# Side-chain swaps in a minibinder for a bacterial DUF2190 family protein

The target, a DUF2190 family protein: MTTISQADPVAEAVKNMIPPAQSGISYVAKRYIVEDLASGNANAFAFAVQNPEGVDCIVTNVIVDITTAGGTASSVLDVDVVASATDTGDKIIDGLDLNATGVGDRHDNAGTNGGEPKKWDKKDGTNDYVTGKILVQNAASLAGKVIIEYVPLS

The starting minibinder and first baseline: DEKIKKYVKTIKKNGYEIIILIRQDEEDPYYFEFIIFINNKKGQILIFPFELYLPGIEFTKKTAKRIVKLVIELLNDVDWSEVKEYFENN

Here is the predicted structure of the unmutated complex.
């Protein structure tokens, strides 16, 4: 057994992590969908996710973790809530660079038109998809995860 | 050692895909959401959010990697048969 003779504030913080409290913090229950990013040519979709809930939601963030760069310098990703798996828009994420590894979301990839949380209509409603479209150039080597963070409205 | 606001790491353990997300609170720079996603091959997911408080510690990639390493060691204490049973019943 190794005796640790010095304070390790990172280790202490991990040991002191607080699980979700039962003490009446109203869970505005953030829910998450996690999917693999798909590689593809320009105009292919890295992801297209239908609202799985029977109720309207708010997409509060979309977090994109790129572990393998897409392979071309100008490839970008737009993300929005849209009407079908093959529609696109740029109101959540506008122009996220696909040719660099790292984590991006609506706050640091707002671009010109993005940065918005968006209403995600209930399953089979009008605008019930969140899509991420590869634009400008191919992202044939792209790998990583998308994490869709959302809150049901009811 | 650049300051970062978010970090994601994906690992595989016990036949599950485990995704760890750490992100800084918008109001308190020392407060972080720490979320563990446990994903099975059927697309079912368990989500364990925690509060992580790092007073006086700059959140860098090095710190994030260290936090993840410590958490992975704690995952050895998880009763994975209960995780399997949860997925089978839900």
């Amino acid at each position: 057994m190794t005796t640790i003779s010095q304070a390790d504030p990172v280790a202490e913080a991990v040991k002191n992590m607080i699980p979700p409290a039962q003490s009446g913090i109203s869970y505005v229950a953030k829910r998450y969908i996690v999917e693999d990013l798909a590689s593809g040519n320009a105009n292919a979709f890295a992801f297209a996710v239908q609202n799985p809930e029977g109720v309207d939601c708010i997409v509060t963030n979309v977090i994109v973790d790129i572990t393998t760069a897409g392979g071309t310098a100008s490839s970008v990703l737009d993300v929005d809530v849209v009407a079908s798996a093959t529609d696109t828009g740029d109101k959540i994420i506008d122009g996220l660079d696909l040719n660099a590894t790292g984590v991006g979301d609506r706050h640091d990839n707002a671009g010109t038109n993005g940065g918005e949380p968006k209403k995600w209509d209930k399953k089979d409603g009008t605008n019930d998809y969140v899509t991420g479209k590869i634009l400008v150039q191919n992202a044939a080597s792209l790998a990583g995860k998308v994490i869709i963070e959302y809150v049901p409205l009811s | 050692d650049e300051k970062i606001k978010k970090y994601v790491k994906t690992i595989k353990k016990n036949g599950y895909e485990i995704i760890i997300l750490i992100r800084q609170d918008e109001e308190d720079p020392y407060y972080f959401e720490f979320i563990i996603f446990i994903n099975n091959k059927k697309g079912q997911i368990l989500i364990f959010p925690f509060e992580l408080y790092l007073p006086g510690i700059e959140f860098t990639k090095k710190t994030a990697k260290r936090i993840v390493k410590l958490v992975i060691e704690l995952l050895n204490d998880v009763d994975w048969s209960e995780v399997k049973e949860y997925f089978e019943n839900n």

All structures here are computer models, and all binding effects are predicted from them, not measured.

1. Q: Tell me whether swapping Pro49 to Val leaves predicted binding better or worse than the baseline. A: Neither; predicted binding looks about equal. On binder strand 4, proline rests against target Pro20, whereas valine meets target Tyr27. A backbone hydrogen bond between binder Glu51 and target Ile18 also disappears. The gain may offset the losses, and Pro49 stays.

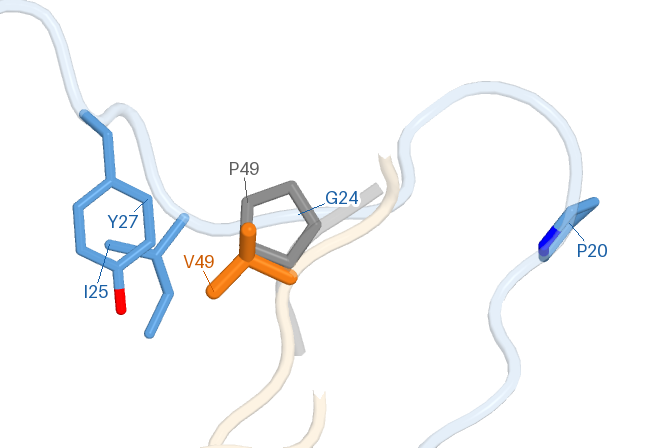
Binder Pro49 to Val, with the old side chain in gray, the new one in orange, and target Pro20, Gly24, Ile25 and Tyr27 in blue. In every panel, a dashed line is a polar contact in that particular model; the text counts only contacts that most of the models share.

2. Q: Does Ile57 to Met leave the binder's predicted affinity intact? A: Yes, it is intact in the model. In this binder loop, isoleucine touches target Pro9 and Val10, while the more flexible methionine keeps only Pro9. Reaching Val10 from here appears dispensable. The baseline is unchanged.

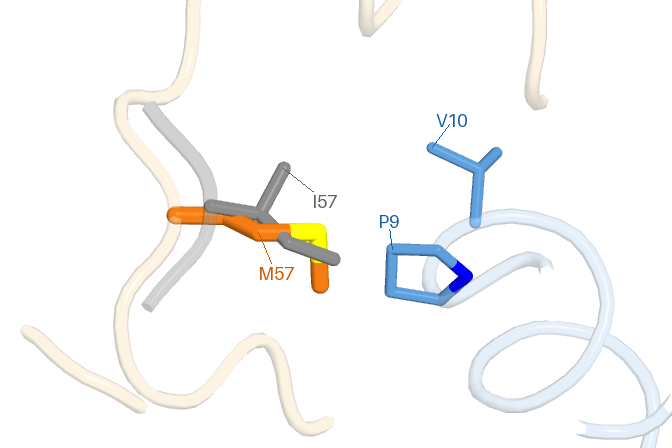
Binder Ile57 to Met, with target Pro9 and Val10.

3. Q: Is the Leu21 to Arg mutant expected to be less sticky toward the target? A: Yes, it is predicted to be less sticky. Leucine on binder strand 2 makes a nonpolar contact with target Ile63. The mutant cannot be placed reliably, so its contacts are unknown, but a long, charged side chain plausibly fits this spot poorly. Leu21 stays.

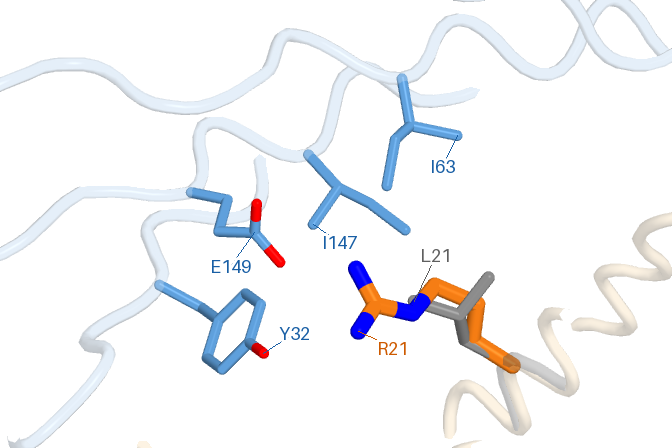
Binder Leu21 to Arg, laid onto the baseline's pose, with target Tyr32, Ile63, Ile147 and Glu149.

4. Q: Would ordering Leu70 to Tyr give me a better predicted binder than I have now? A: No, an equivalent one is expected. Leucine on binder helix 1 lies against target Val10, Ala11 and Val14. Tyrosine keeps those neighbors and also reaches target Asp8, forming a hydrogen bond. Such bonds compete with water, which may be why this one adds little. The swap is not kept.

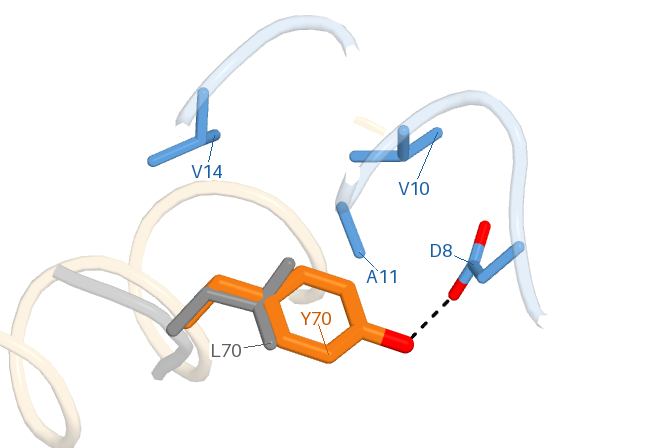
Binder Leu70 to Tyr, with target Asp8, Val10, Ala11 and Val14.

5. Q: Is Ile57 to Val a predicted upgrade? A: No, it models as more of a sidegrade. Like methionine, valine keeps target Pro9 and loses Val10. Elsewhere, binder Phe48 replaces binder Pro49 against target Pro20, and binder Glu51 loses its backbone hydrogen bond to target Ile18. This loop position seems to accept several nonpolar shapes. Ile57 stays.

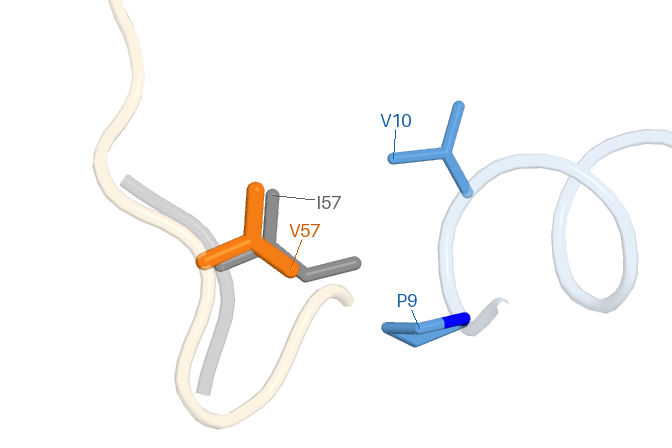
Binder Ile57 to Val, with target Pro9 and Val10.

6. Q: Tell me whether Phe34 to Val makes modelled binding better or worse than the baseline. A: Better, by prediction. Both side chains, on binder strand 3, touch target Met17, and in the mutant binder Leu52 also reaches target Val14. Removing the bulky ring may let the neighboring nonpolar surfaces settle closer together. This mutant becomes the baseline.

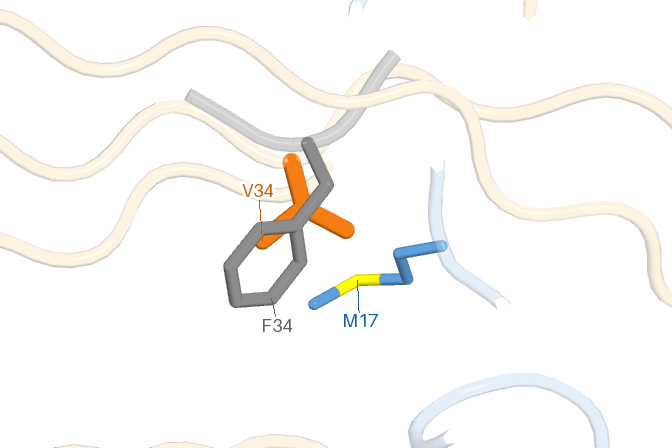
Binder Phe34 to Val, with target Met17.

7. Q: Does Leu21 to Phe leave predicted affinity intact? A: No, predicted affinity drops sharply. In the current baseline, this strand 2 leucine only grazes target Ile63 and Ile147, and the mutant yields no trustworthy bound arrangement. Since charged arginine and nonpolar phenylalanine both do poorly here, limited room is a likelier shared cause than charge. Leu21 is retained.

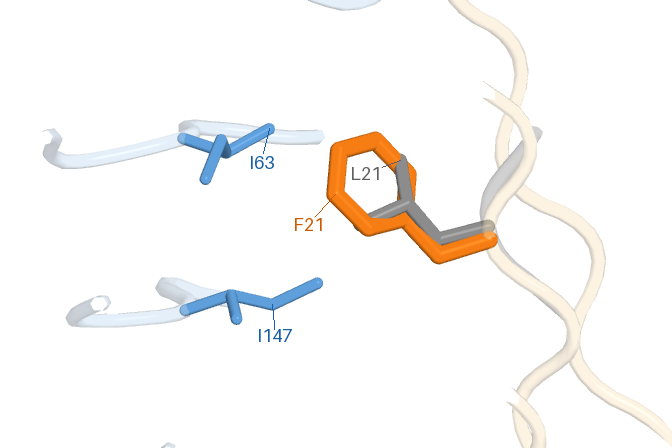
Binder Leu21 to Phe, with target Ile63 and Ile147.

8. Q: With Ile35 to Asp, does the modelled binder become less sticky toward the target? A: Yes, less sticky in the prediction. Isoleucine on binder strand 3 leans on target Tyr32. The mutant's placement is too uncertain to assign contacts. Aspartate probably gives up nonpolar packing and brings a charge that is costly to bury. Ile35 stays.

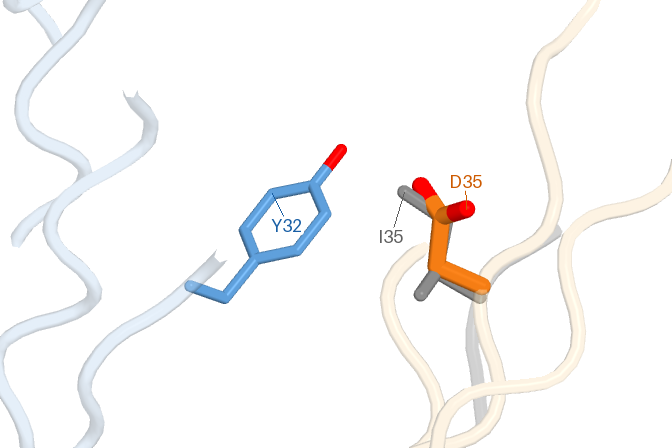
Binder Ile35 to Asp, with target Tyr32.

9. Q: Would ordering Tyr53 to His be expected to give me a better binder? A: No, the prediction is an equivalent binder. Either ring, on binder strand 4, merely brushes target Ala13, which suggests that the position contributes little to the interface. The baseline keeps Tyr53.

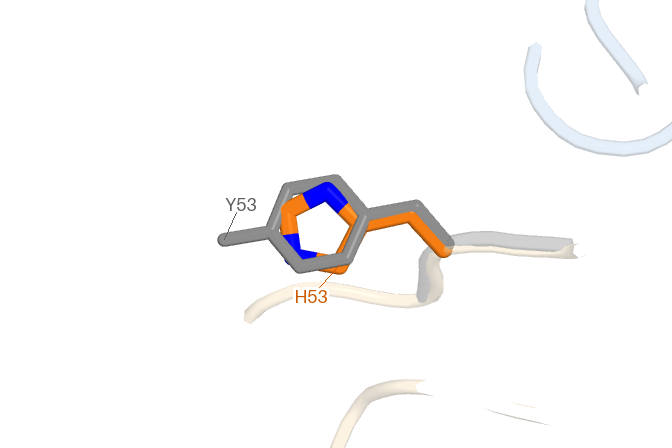
Binder Tyr53 to His, with no target residue close enough to be drawn.

10. Q: Is Ile47 to Ala an upgrade in the model? A: Yes, a predicted upgrade. Alanine on binder strand 4 still touches target Tyr32, as isoleucine does. Binder Lys41 gains a salt bridge to target Asp36, though it also nears the like-charged target Lys145. Binder Ile19 loses contact with that lysine, and hydrogen bonds from binder Arg23 and Glu26 to target Tyr32 and His107, respectively, disappear. These mixed changes do not clearly explain the result, although a smaller side chain may accommodate the tyrosine more easily. This mutant becomes the baseline.

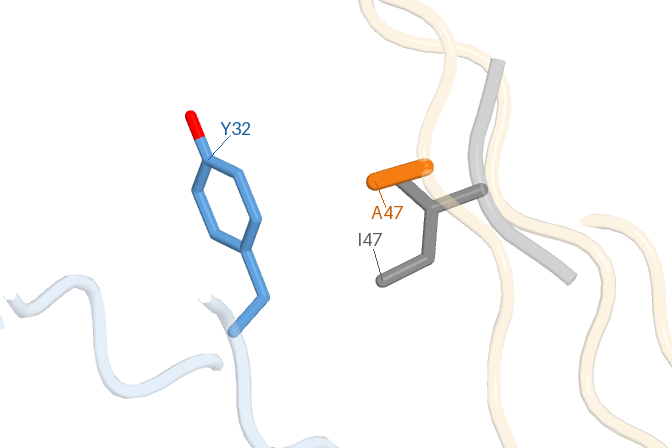
Binder Ile47 to Ala, with target Tyr32.

11. Q: Tell me whether Lys6 to Glu leaves computed binding better or worse than the baseline. A: Neither; computed binding is about level. Lysine on binder strand 1 lies along target Val103, Gly104 and Asp105 and forms salt bridges with target Asp105 and Asp108. With glutamate the binder shifts, pairing the new charge with target Lys119, close to the like-charged Asp121. Binder Val8 leaves target Asp65 and Val103 to join binder Thr10 against target Pro117. Binder Glu17 moves away from target Asp36 and pairs with target Arg106. The new arrangement may compensate for the lost contacts, so an even result need not mean an idle position. Lys6 stays.

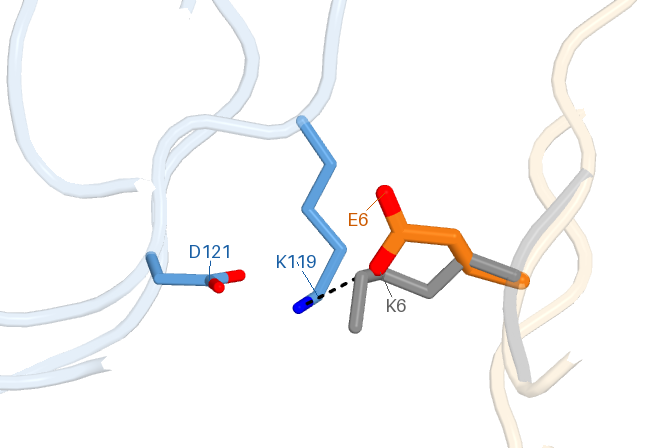
Binder Lys6 to Glu, with the old binder laid onto the new pose, beside target Lys119 and Asp121.

12. Q: Does Asn39 to Lys leave computed affinity where it is? A: No, computed affinity actually increases. Asparagine on binder strand 3 hardly reaches target Val34, whereas the longer lysine hydrogen-bonds to that residue's backbone. Binder Phe37 gains contact with target Val34, and binder Glu51 with target Pro20. Binder Lys41 gives up both its salt bridge to target Asp36 and its unfavorable closeness to target Lys145. The added reach to the backbone plausibly helps. This mutant becomes the baseline.

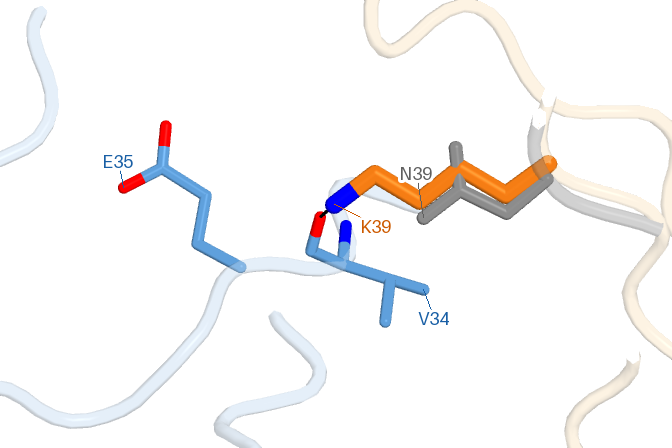
Binder Asn39 to Lys, with target Val34 and Glu35.

13. Q: If you can, please tell me: is the Phe37 to Leu mutant predicted to be less sticky? A: No, it is predicted to be stickier. Phenylalanine on binder strand 3 spans target Tyr32, Val34 and Ile147. Leucine keeps only Tyr32, and binder Glu51 loses touch with target Pro20. These losses do not explain the improvement; perhaps the smaller side chain fits with less strain. This mutant becomes the baseline.

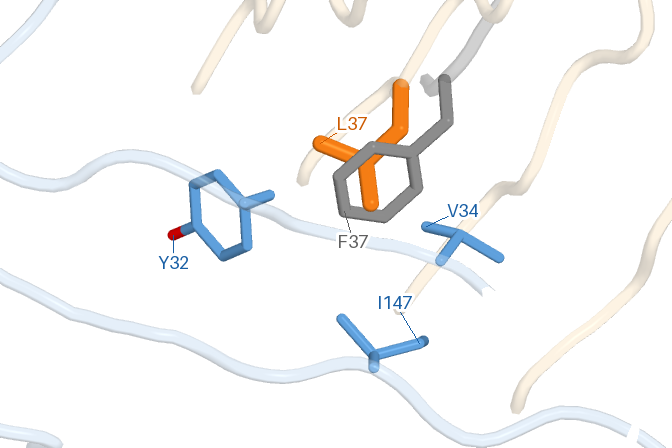
Binder Phe37 to Leu, with target Tyr32, Val34 and Ile147.

14. Q: Would ordering Glu82 to Ala give me a better binder, going by the model? A: No, it is predicted to be equivalent. Neither side chain, on binder helix 2, makes lasting contact with the target, so removing the charge probably changes little at the interface. Glu82 stays.

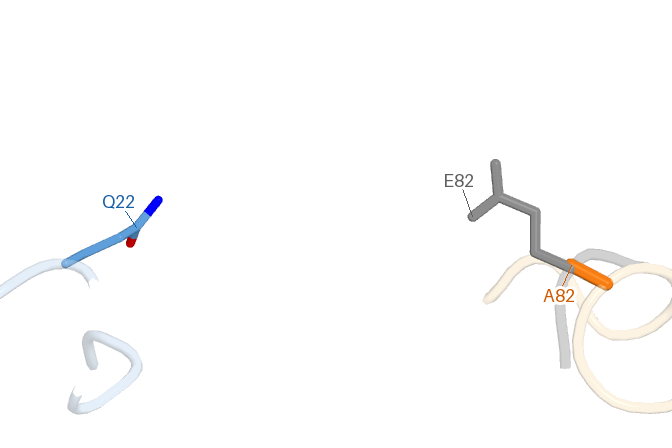
Binder Glu82 to Ala, with target Gln22.

15. Q: Is Leu70 to Ala a computed upgrade? A: No, a predicted sidegrade. Alanine on binder helix 1 keeps target Ala11 and Val14 but loses Val10. Binder Leu54 picks up target Val10, and binder Leu74 meets target Val14 and Lys15. Binder Ile57 leaves target Pro9, while binder Glu26 parts from target His107 and the like-charged Asp105. Neighbors seem able to compensate, and with tyrosine also tolerated, size appears to matter little here. Leu70 stays.

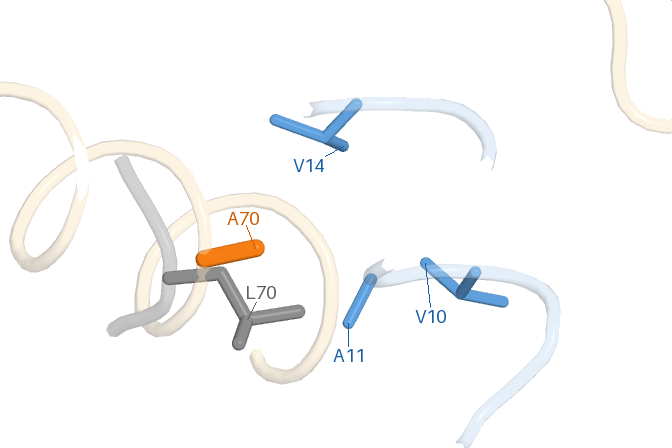
Binder Leu70 to Ala, with target Val10, Ala11 and Val14.

The best design overall carries Phe34 to Val, Phe37 to Leu, Asn39 to Lys and Ile47 to Ala. It is predicted to bind far better than the start, and its interface is modelled with confidence.

Its sequence: DEKIKKYVKTIKKNGYEIIILIRQDEEDPYYFEVIILIKNKKGQILAFPFELYLPGIEFTKKTAKRIVKLVIELLNDVDWSEVKEYFENN

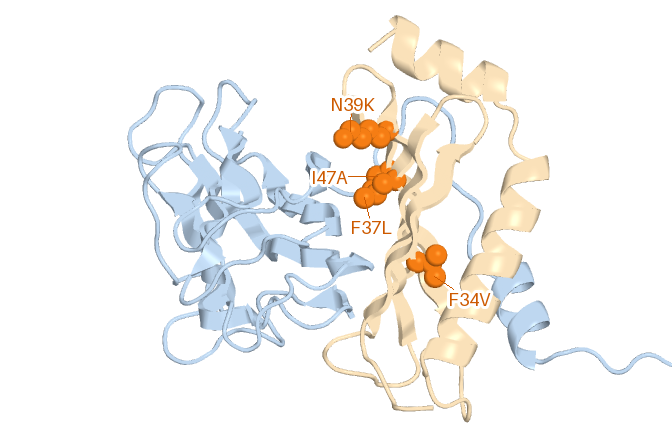
The whole final complex, with the target in pale blue, the binder in pale orange, and side chains that differ from the start as orange spheres.

For this target, the predictions favor a nonpolar binder face built from modestly sized side chains. Binder Ile35, Leu37, Ile45 and Ala47 gather around target Tyr32, while binder Leu21 meets target Ile63. Binder Val34, Phe50 and Leu52 cover target Met17, and binder Ile57, Ile67 and Leu70 line the target helix from Pro9 to Val14, with some freedom of shape at binder positions 57 and 70.

Among polar contacts, the predictions favor lysine at binder position 39, reaching the backbone of target Val34. The best model also pairs binder Lys5 and Lys6 with target Asp108, and binder Glu17, Arg23 and Arg66 with target Lys145, Glu149 and Asp8, respectively, though no mutant shows these salt bridges to be essential. The predictions argue against side chains larger than leucine at binder position 21 and an acidic one at 35, and they prefer valine, leucine and alanine to the bulkier originals at 34, 37 and 47.